Mutating a nanobody against TsaB from a Planctomycetota bacterium

An isoleucine projected from a loop of the target, and a cluster of nanobody side chains gathered around it. That target was TsaB, the dimerization subunit of the tRNA threonylcarbamoyltransferase complex, from a Planctomycetota bacterium, and the binder was a 122-residue nanobody. None of these binders was made or assayed, and all structures and binding effects were computed.

Target sequence: MLLAFESIARTASACLVDAAGREVAFADLAGGEAERGLVSLLDGLIRAHGLPTELAVAAGPGSFTGLRIGVVAARTLGWIEHLPVHAVDSLAARAAEAGDGLWWVLISLKRDTTFHGLFRVQGGVVETLQPTVAALDAAAAILHPLTAQAVAIGPALSSKPDLASRWCPGIALGEVAQLTARGVARLARQVPPQAWDKILPAYHQASAPELQRARAAQTQPPNPSQLSP

Starting nanobody: QVQLVETGGGLVQAGGSLRLSCAASGNISRLAAMGWYRQAPGKQRELVAAIISSGDTNYADSVQGRFTISRDNAKNAVYLQMNSLTPEDTAVYFCNAAAAYEPFSEEPYAYWGQGTQVTVSS

Predicted structure:
Amino acid sequence: MLLAFESIARTASACLVDAAGREVAFADLAGGEAERGLVSLLDGLIRAHGLPTELAVAAGPGSFTGLRIGVVAARTLGWIEHLPVHAVDSLAARAAEAGDGLWWVLISLKRDTTFHGLFRVQGGVVETLQPTVAALDAAAAILHPLTAQAVAIGPALSSKPDLASRWCPGIALGEVAQLTARGVARLARQVPPQAWDKILPAYHQASAPELQRARAAQTQPPNPSQLSP
Amino acid sequence: QVQLVETGGGLVQAGGSLRLSCAASGNISRLAAMGWYRQAPGKQRELVAAIISSGDTNYADSVQGRFTISRDNAKNAVYLQMNSLTPEDTAVYFCNAAAAYEPFSEEPYAYWGQGTQVTVSS
């Protein structure tokens, strides 16, 4: 059995599937916080259904705190139980959860920045046409030519309701729902697993908050007034 | 880390041509797209042209048919051939590279060049 989980926002979910990919169990925190509840959620499924043979985790994009909680859980279980970990992209997993179609997935990370990617799902198999990239909300995003034929989905449609139409005029708008562990489970076995020790958590970095601010400054477009005189 | 180096800007008369170059170096395997933005004084930065790793291209309506973006995969460089230039094309042109999201990476999501001035005189 494969145990899939995500904590890419404030809350979390977990999904247990069998070797054929059929759902055995699903649980979420129903508004509870991932920081306080993810481990108990996973433990409850393991106690009820036995140890899994594989893990899958949404590796982002997502909230910084939520991703760290998920990384720690995946590394801890993978280490203790010697389990392979499928680390999957959040936007690709969201497309997998939507079912067959051509999906332009948008997930908001920051007030001024949105992640997006373009995925085709056929027979449950996810093809990445444009990998997940970040774009500044105020700027035009670089879009795959097929984006105009897609349906836009994901929670950025709710939190930033005009963004998709601004980036791609006339785009069809679909579901605003956030990724759950079901999407992680559906994508998991299409992504090669990694050993737990290949997933490097950010806590090995000194001055992580300072490094985060420095990276944010590097991703800001230069202001023309800041160029040479 | 990725570094972008732009060349090819300058002053040109209306109706003329320029070719901008942008070379990417460093950890370039993550780059999903490269392109050119421009910003005139007092205006918002706008996308001019982009090329995706598949080779597909996009252009702003205002430059369609006049500008051509191309990529040299061996040199990890993109070029913007700008023909039939008008004074409305005067701006600082920025190379941009969008990095594919990589789980648990500390690398930036995007990279920008320092910009190169293009001035089109009457």

Residues are numbered sequentially along each chain, without an antibody numbering scheme. The isoleucine, Ile142, met the binder's Ala33, Leu47 and Ala50. The binder's third complementarity-determining region (CDR3) set Tyr101 against target Gly60, Pro61, Phe115 and Thr132, and Phe104 against Ala59, Val71 and Ile199. Each design was made from, and compared with, the best one so far, called the template.

1. Binding affinity following A33Y, T57G and Y101H was predicted to be lower. No reliable complex emerged, so only the old contacts offered clues. Binder Ala33 had rested against target Ile142, where tyrosine might have been too large, and Thr57 had only grazed Pro145. Histidine at 101 offered a smaller, more polar ring to target Pro61 and Phe115. No single mutation could be blamed, and the starting design remained the template.

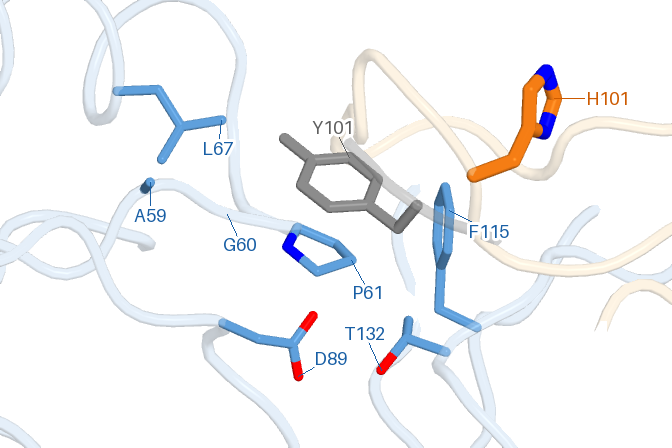
Y101H laid onto the earlier pose near target Pro61, Phe115 and Thr132, with old side chains gray, new ones orange and target residues blue. In every panel, a dashed line is a polar contact in that particular model; some don't hold up in repeat predictions, and the text doesn't count them.

2. With D56T, N58F and F104W, the binder was expected to bind far less tightly. Its position on the target could not be modelled with confidence. Binder Asp56 had touched target Pro145, and Asn58 had made a hydrogen bond to the backbone of Leu143, which a phenylalanine side chain cannot supply. Tryptophan at 104 may also have crowded target Ala59, Val71 and Ile199. The mutations were discarded.

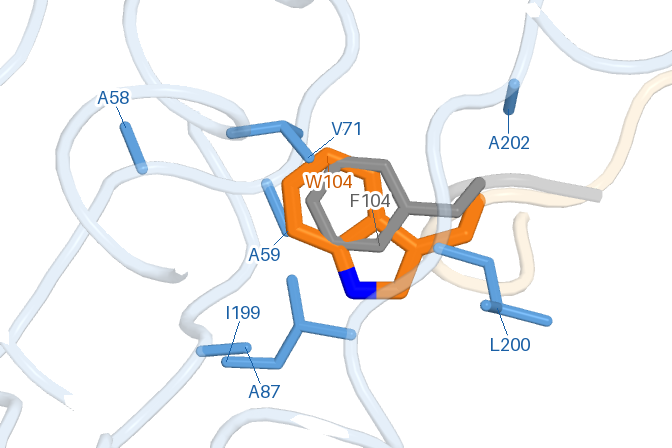
F104W near target Ala59, Val71 and Ile199.

3. The Y109P variant showed much stronger predicted binding than the template. In CDR3, Tyr109 had lain against target Phe115 and Ala134, whereas proline made no lasting contact. The binder shifted, however: its Phe104 gained a backbone hydrogen bond with target Ala59 and reached Ala87, and its Glu106 met Phe64, while Pro103 left Ala59. Proline restricts the backbone, so the benefit may have come from reshaping the loop. This design became the template.

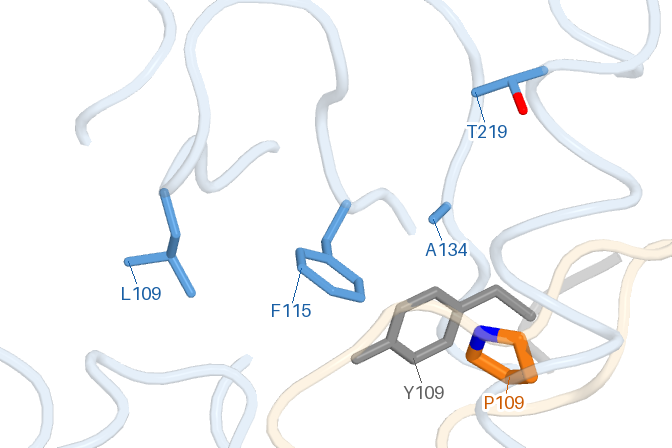
Y109P near target Phe115 and Ala134.

4. Upon E106P, the complex was predicted to form about as readily. Binder Glu106 had leaned on Phe64 in a target helix, and proline did the same. The contact apparently needed only a little hydrocarbon surface and no negative charge. The template was unchanged.

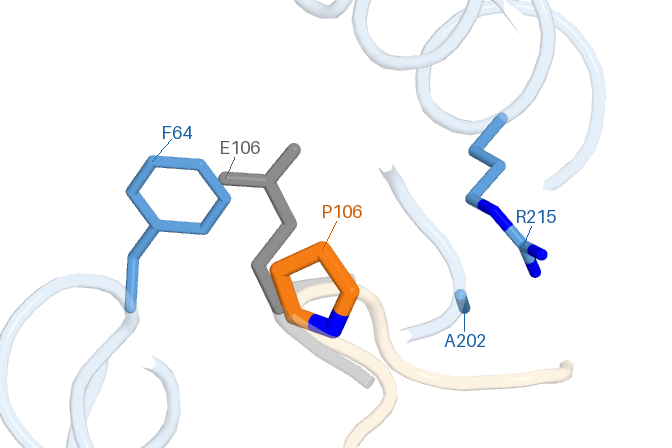
E106P near target Phe64 and Arg215.

5. When the binder took on Y101F, F104L and Y111V, its modelled engagement with the target was severely impaired. Phe101 kept the tyrosine's contacts, and position 111 made no steady contact before or after. Leu104 held target Ala59 and Val71 but lost Val57, Ala87 and Ile199. The binder also moved, its Leu47 leaving target Ile142 while Tyr37 and Asp56 gained hydrogen bonds. Poorer filling of the nonpolar site around 104 was a plausible cause, though it was not isolated. The design was dropped.

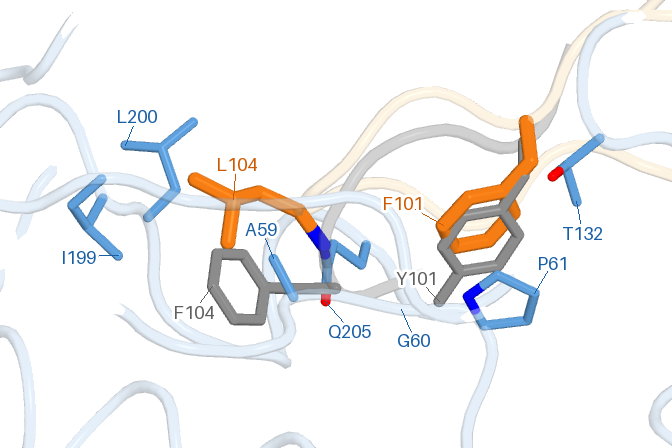
F104L and Y101F near target Ala59, Pro61, Thr132 and Ile199.

6. The binder carrying A98D was computed to bind more weakly than the template. Both residues at this CDR3 position touched Val133 on a target strand, but aspartate brought a charge against a nonpolar side chain, probably at a cost in lost hydration. The binder shifted, and despite some new contacts, its Phe104 lost the backbone bond to target Ala59 and its Glu106 left Phe64. Alanine was retained.

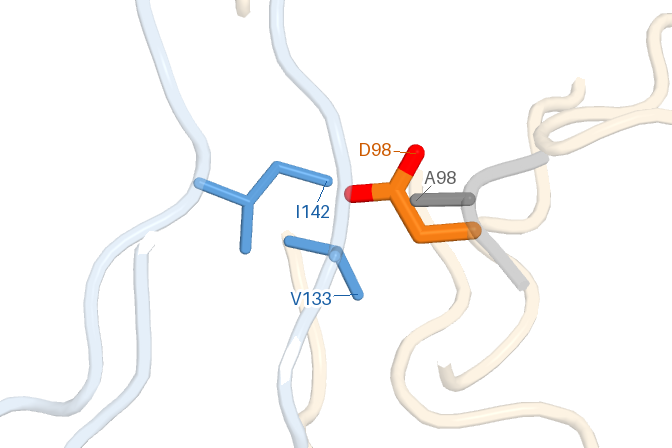
A98D near target Val133 and Ile142.

7. Predicted affinity following I52F and E106P was essentially unchanged. In CDR2, Ile52 had touched only target His144, whereas phenylalanine spread across Gln130 and the stretch from Ile142 to Pro145. Pro106 again met target Phe64. Elsewhere, binder Tyr37 gained contact with target Ala140, and Ala33 lost Ile142. Broader contact thus brought no clear advantage, and neither mutation was kept.

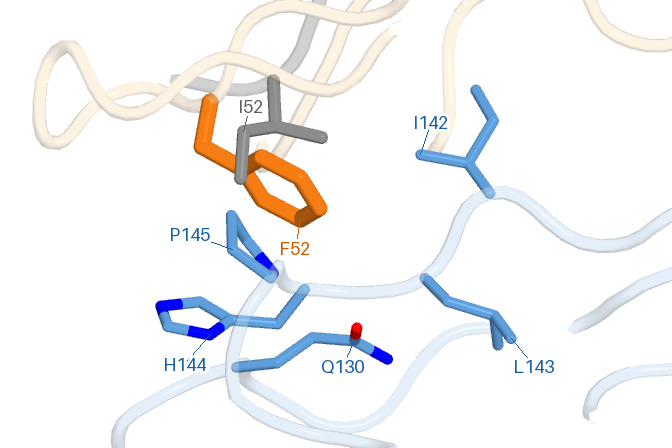
I52F near target Gln130, Ile142 and His144.

8. With I52F, D56P and A99L, the binder was expected to bind more tightly. Phe52 covered target Gln130, Ile142, Leu143 and His144, and binder Ala33 again lost Ile142. Pro56 kept the aspartate's contact with target Pro145 and added His144, while Leu99, like alanine, only brushed Thr132 and Val133. The phenylalanine and proline rings may have formed a better nonpolar surface for the target loop, but the gain could not be assigned to one mutation. All three entered the template.

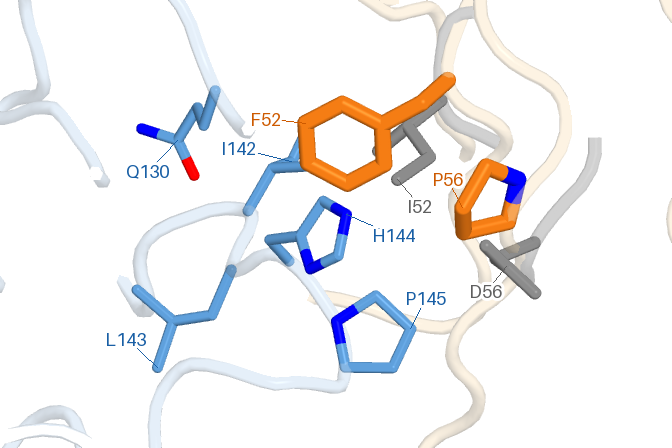
I52F and D56P along the target loop from Ile142 to Pro145.

9. The A32V variant showed predicted binding on par with the template. In CDR1, valine kept the alanine's contact with target Pro131 and added Val133, but binder Ala100 lost its own contact with Pro131. The extra bulk seemed merely to trade one nonpolar contact for another, and Ala32 stayed.

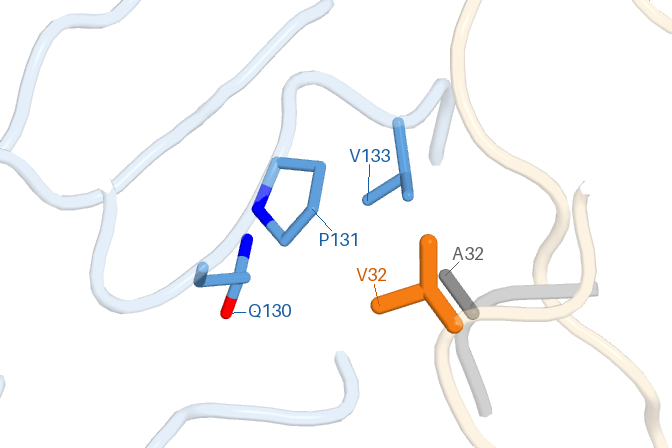
A32V near target Pro131 and Val133.

10. Upon E107W, the modelled complex formed about as readily. Glu107 in CDR3 had no persistent partner, whereas tryptophan lay against target Leu211 and Arg215, and framework Val92 reached target Leu227. The contacts did not explain why this added surface brought no benefit. The mutation was not adopted.

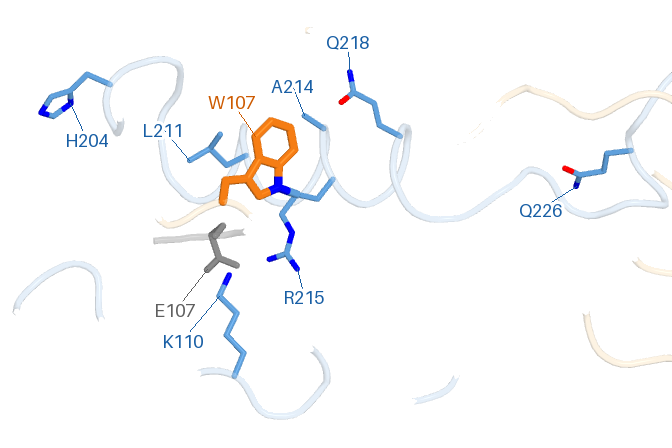
E107W near target Leu211 and Arg215.

11. Once the binder took on A100F, E102P and F104Q, its predicted engagement was greatly impaired. No dependable pose was found. Binder Ala100 had sat against target Pro131, perhaps with little room for a ring, and Glu102 had made no steady contact, although proline there could have distorted the loop. Gln104 offered a polar amide where phenylalanine had met target Val57, Ala59, Val71, Ala87 and Ile199. Any of these changes might have contributed, and the template stood.

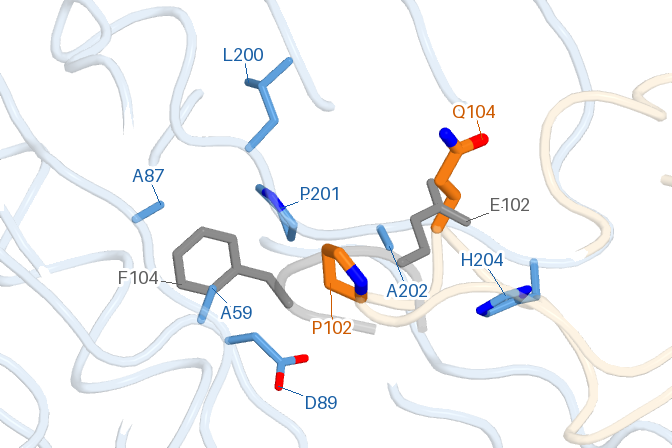
F104Q and E102P laid onto the earlier pose near target Ala59, Ala87 and Leu200.

12. The binder with E106K and A110L bound more weakly than the template in the prediction. Lys106 gave up the glutamate's contact with target Phe64 and only skimmed Ala206, while Leu110 reached Leu136, which alanine had not. Binder Phe104 gained target Leu67 but lost Val57 and Ala59, including the backbone bond. This rearrangement of CDR3 may have outweighed the new contacts, and both mutations were set aside.

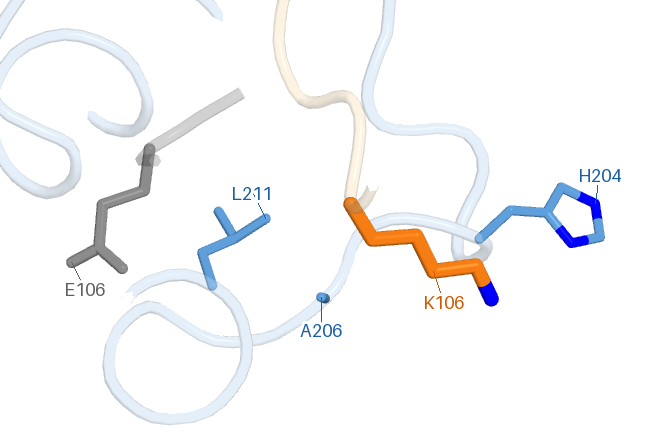
E106K near target His204, Ala206 and Leu211, with the old binder laid onto the new pose.

13. Computed affinity following T57A, Y101W and E106D turned out lower. Ala57 still grazed target Pro145, Trp101 kept the tyrosine's partners, and Asp106 still met Phe64. The binder's framework even gained contacts with target Pro222, Pro224 and Leu227. Nothing in these contacts accounted for the decline, and the template was retained.

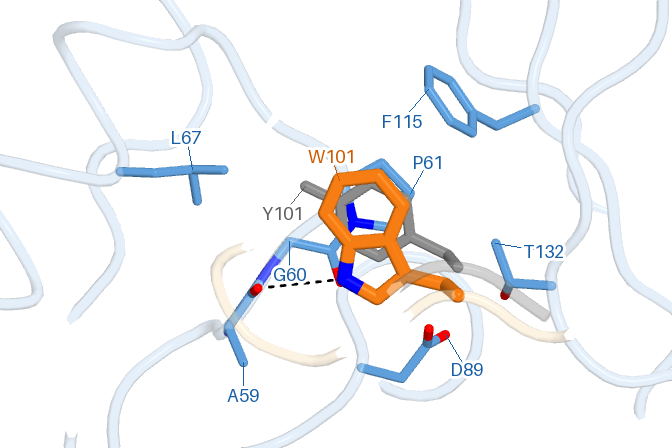
Y101W near target Gly60, Pro61, Phe115 and Thr132.

14. With Y101W alone, the binder was expected to bind about as tightly. Tryptophan preserved the tyrosine's contacts and the backbone bond with target Thr132, and it added Leu67 and a hydrogen bond to the backbone of Ala59. The site therefore seemed to accept a larger ring without rewarding it. By inference, the decline in design 13 involved T57A or E106D, alone or in combination with the tryptophan. Tyr101 stayed.

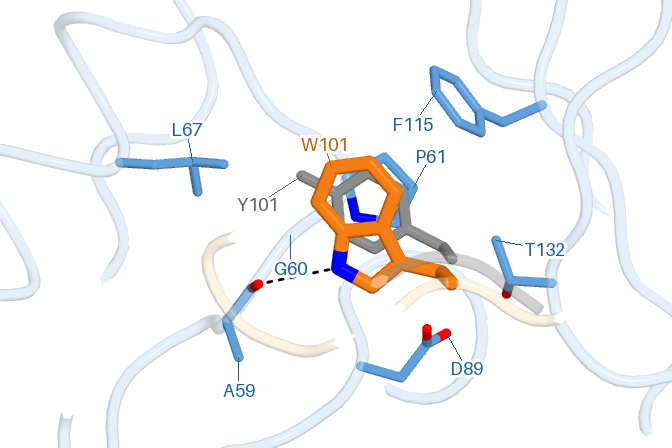
Y101W near target Ala59, Leu67, Phe115 and Thr132.

15. The variant with E106P and P109Y showed stronger predicted binding than the template. Pro106 lost the glutamate's contact with target Phe64 and only brushed Arg215. The restored Tyr109 lay against target Thr113, Phe115, Ala134 and Arg215, where proline had made no steady contact. The binder shifted: its Phe104 left target Val57 and Ala59, while its framework Gln39, Arg45 and Val92 engaged Pro224, Pro222 and Leu227, respectively. Since removing Tyr109 had helped in design 3 and E106P had been neutral in design 4, their value probably depended on context. Perhaps a proline at either position shaped the loop, and placing it at 106 freed 109 for an aromatic ring. This design became the template.

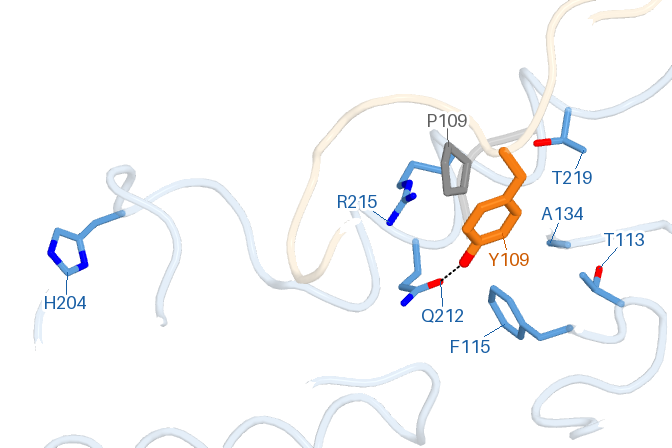
P109Y near target Thr113, Phe115, Ala134 and Arg215.

16. Upon A32K, P103Y and P106Q, the complex was predicted to form far less readily. The modelling did not settle on a trustworthy arrangement. Lysine brought length and charge where binder Ala32 had met target Pro131. The other mutations removed CDR3 prolines, Pro103 beside target Ala59 and Pro106 near Arg215, and may have loosened the loop. Their effects could not be separated, and none was kept.

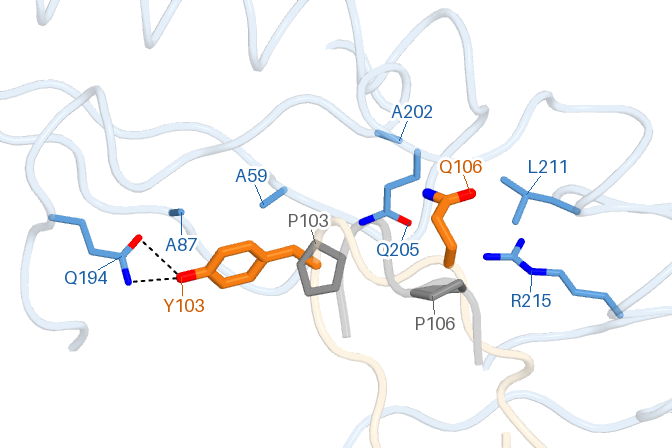
P103Y and P106Q near target Ala59, Ala202 and Arg215.

Design 15 was the best overall, with a confidently modelled interface and much stronger predicted binding than the starting nanobody. It differed from the start by I52F, D56P, A99L and E106P.

Final nanobody: QVQLVETGGGLVQAGGSLRLSCAASGNISRLAAMGWYRQAPGKQRELVAAIFSSGPTNYADSVQGRFTISRDNAKNAVYLQMNSLTPEDTAVYFCNAALAYEPFSPEPYAYWGQGTQVTVSS

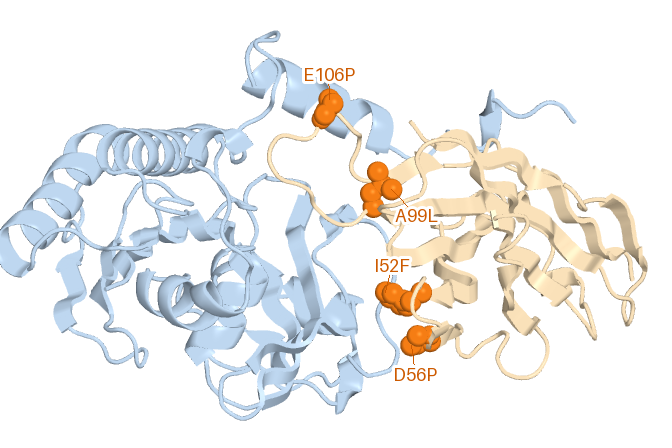
The whole final complex, with the target pale blue, the binder pale orange and side chains that differ from the start as orange spheres.

The predictions favored a largely nonpolar interface, with hydrogen bonds mostly to the target's backbone. In CDR3, they favored tyrosine or tryptophan at 101, against target Pro61 and Phe115, and phenylalanine at 104, finally seated among Phe64, Leu67, Val71, Leu200 and Pro201. Every design that replaced Phe104 fared far worse, although each carried other mutations. A proline at 106 or 109 was also favored, and the best design paired Pro106 with Tyr109 against target Phe115 and Ala134.

Along the target loop from Ile142 to Pro145, the favored binder presented Phe52 and Pro56, introduced together with Leu99, and kept Asn58 bonded to the backbone of Leu143. Its framework contributed too, with Tyr37 and Leu47 at target Ile142, and Arg45, Phe94 and Trp112 along the proline-rich segment from Pro221 to Pro224.

Near target Pro131 and Val133, the predictions favored keeping small nonpolar residues at binder positions 32, 98 and 100. They argued directly against aspartate at 98 and, less certainly, against lysine at 32 or 106 and bulky rings at 33, 58, 100 or 103. Extra contacts alone, as with Trp101 or Trp107, did not improve predicted binding.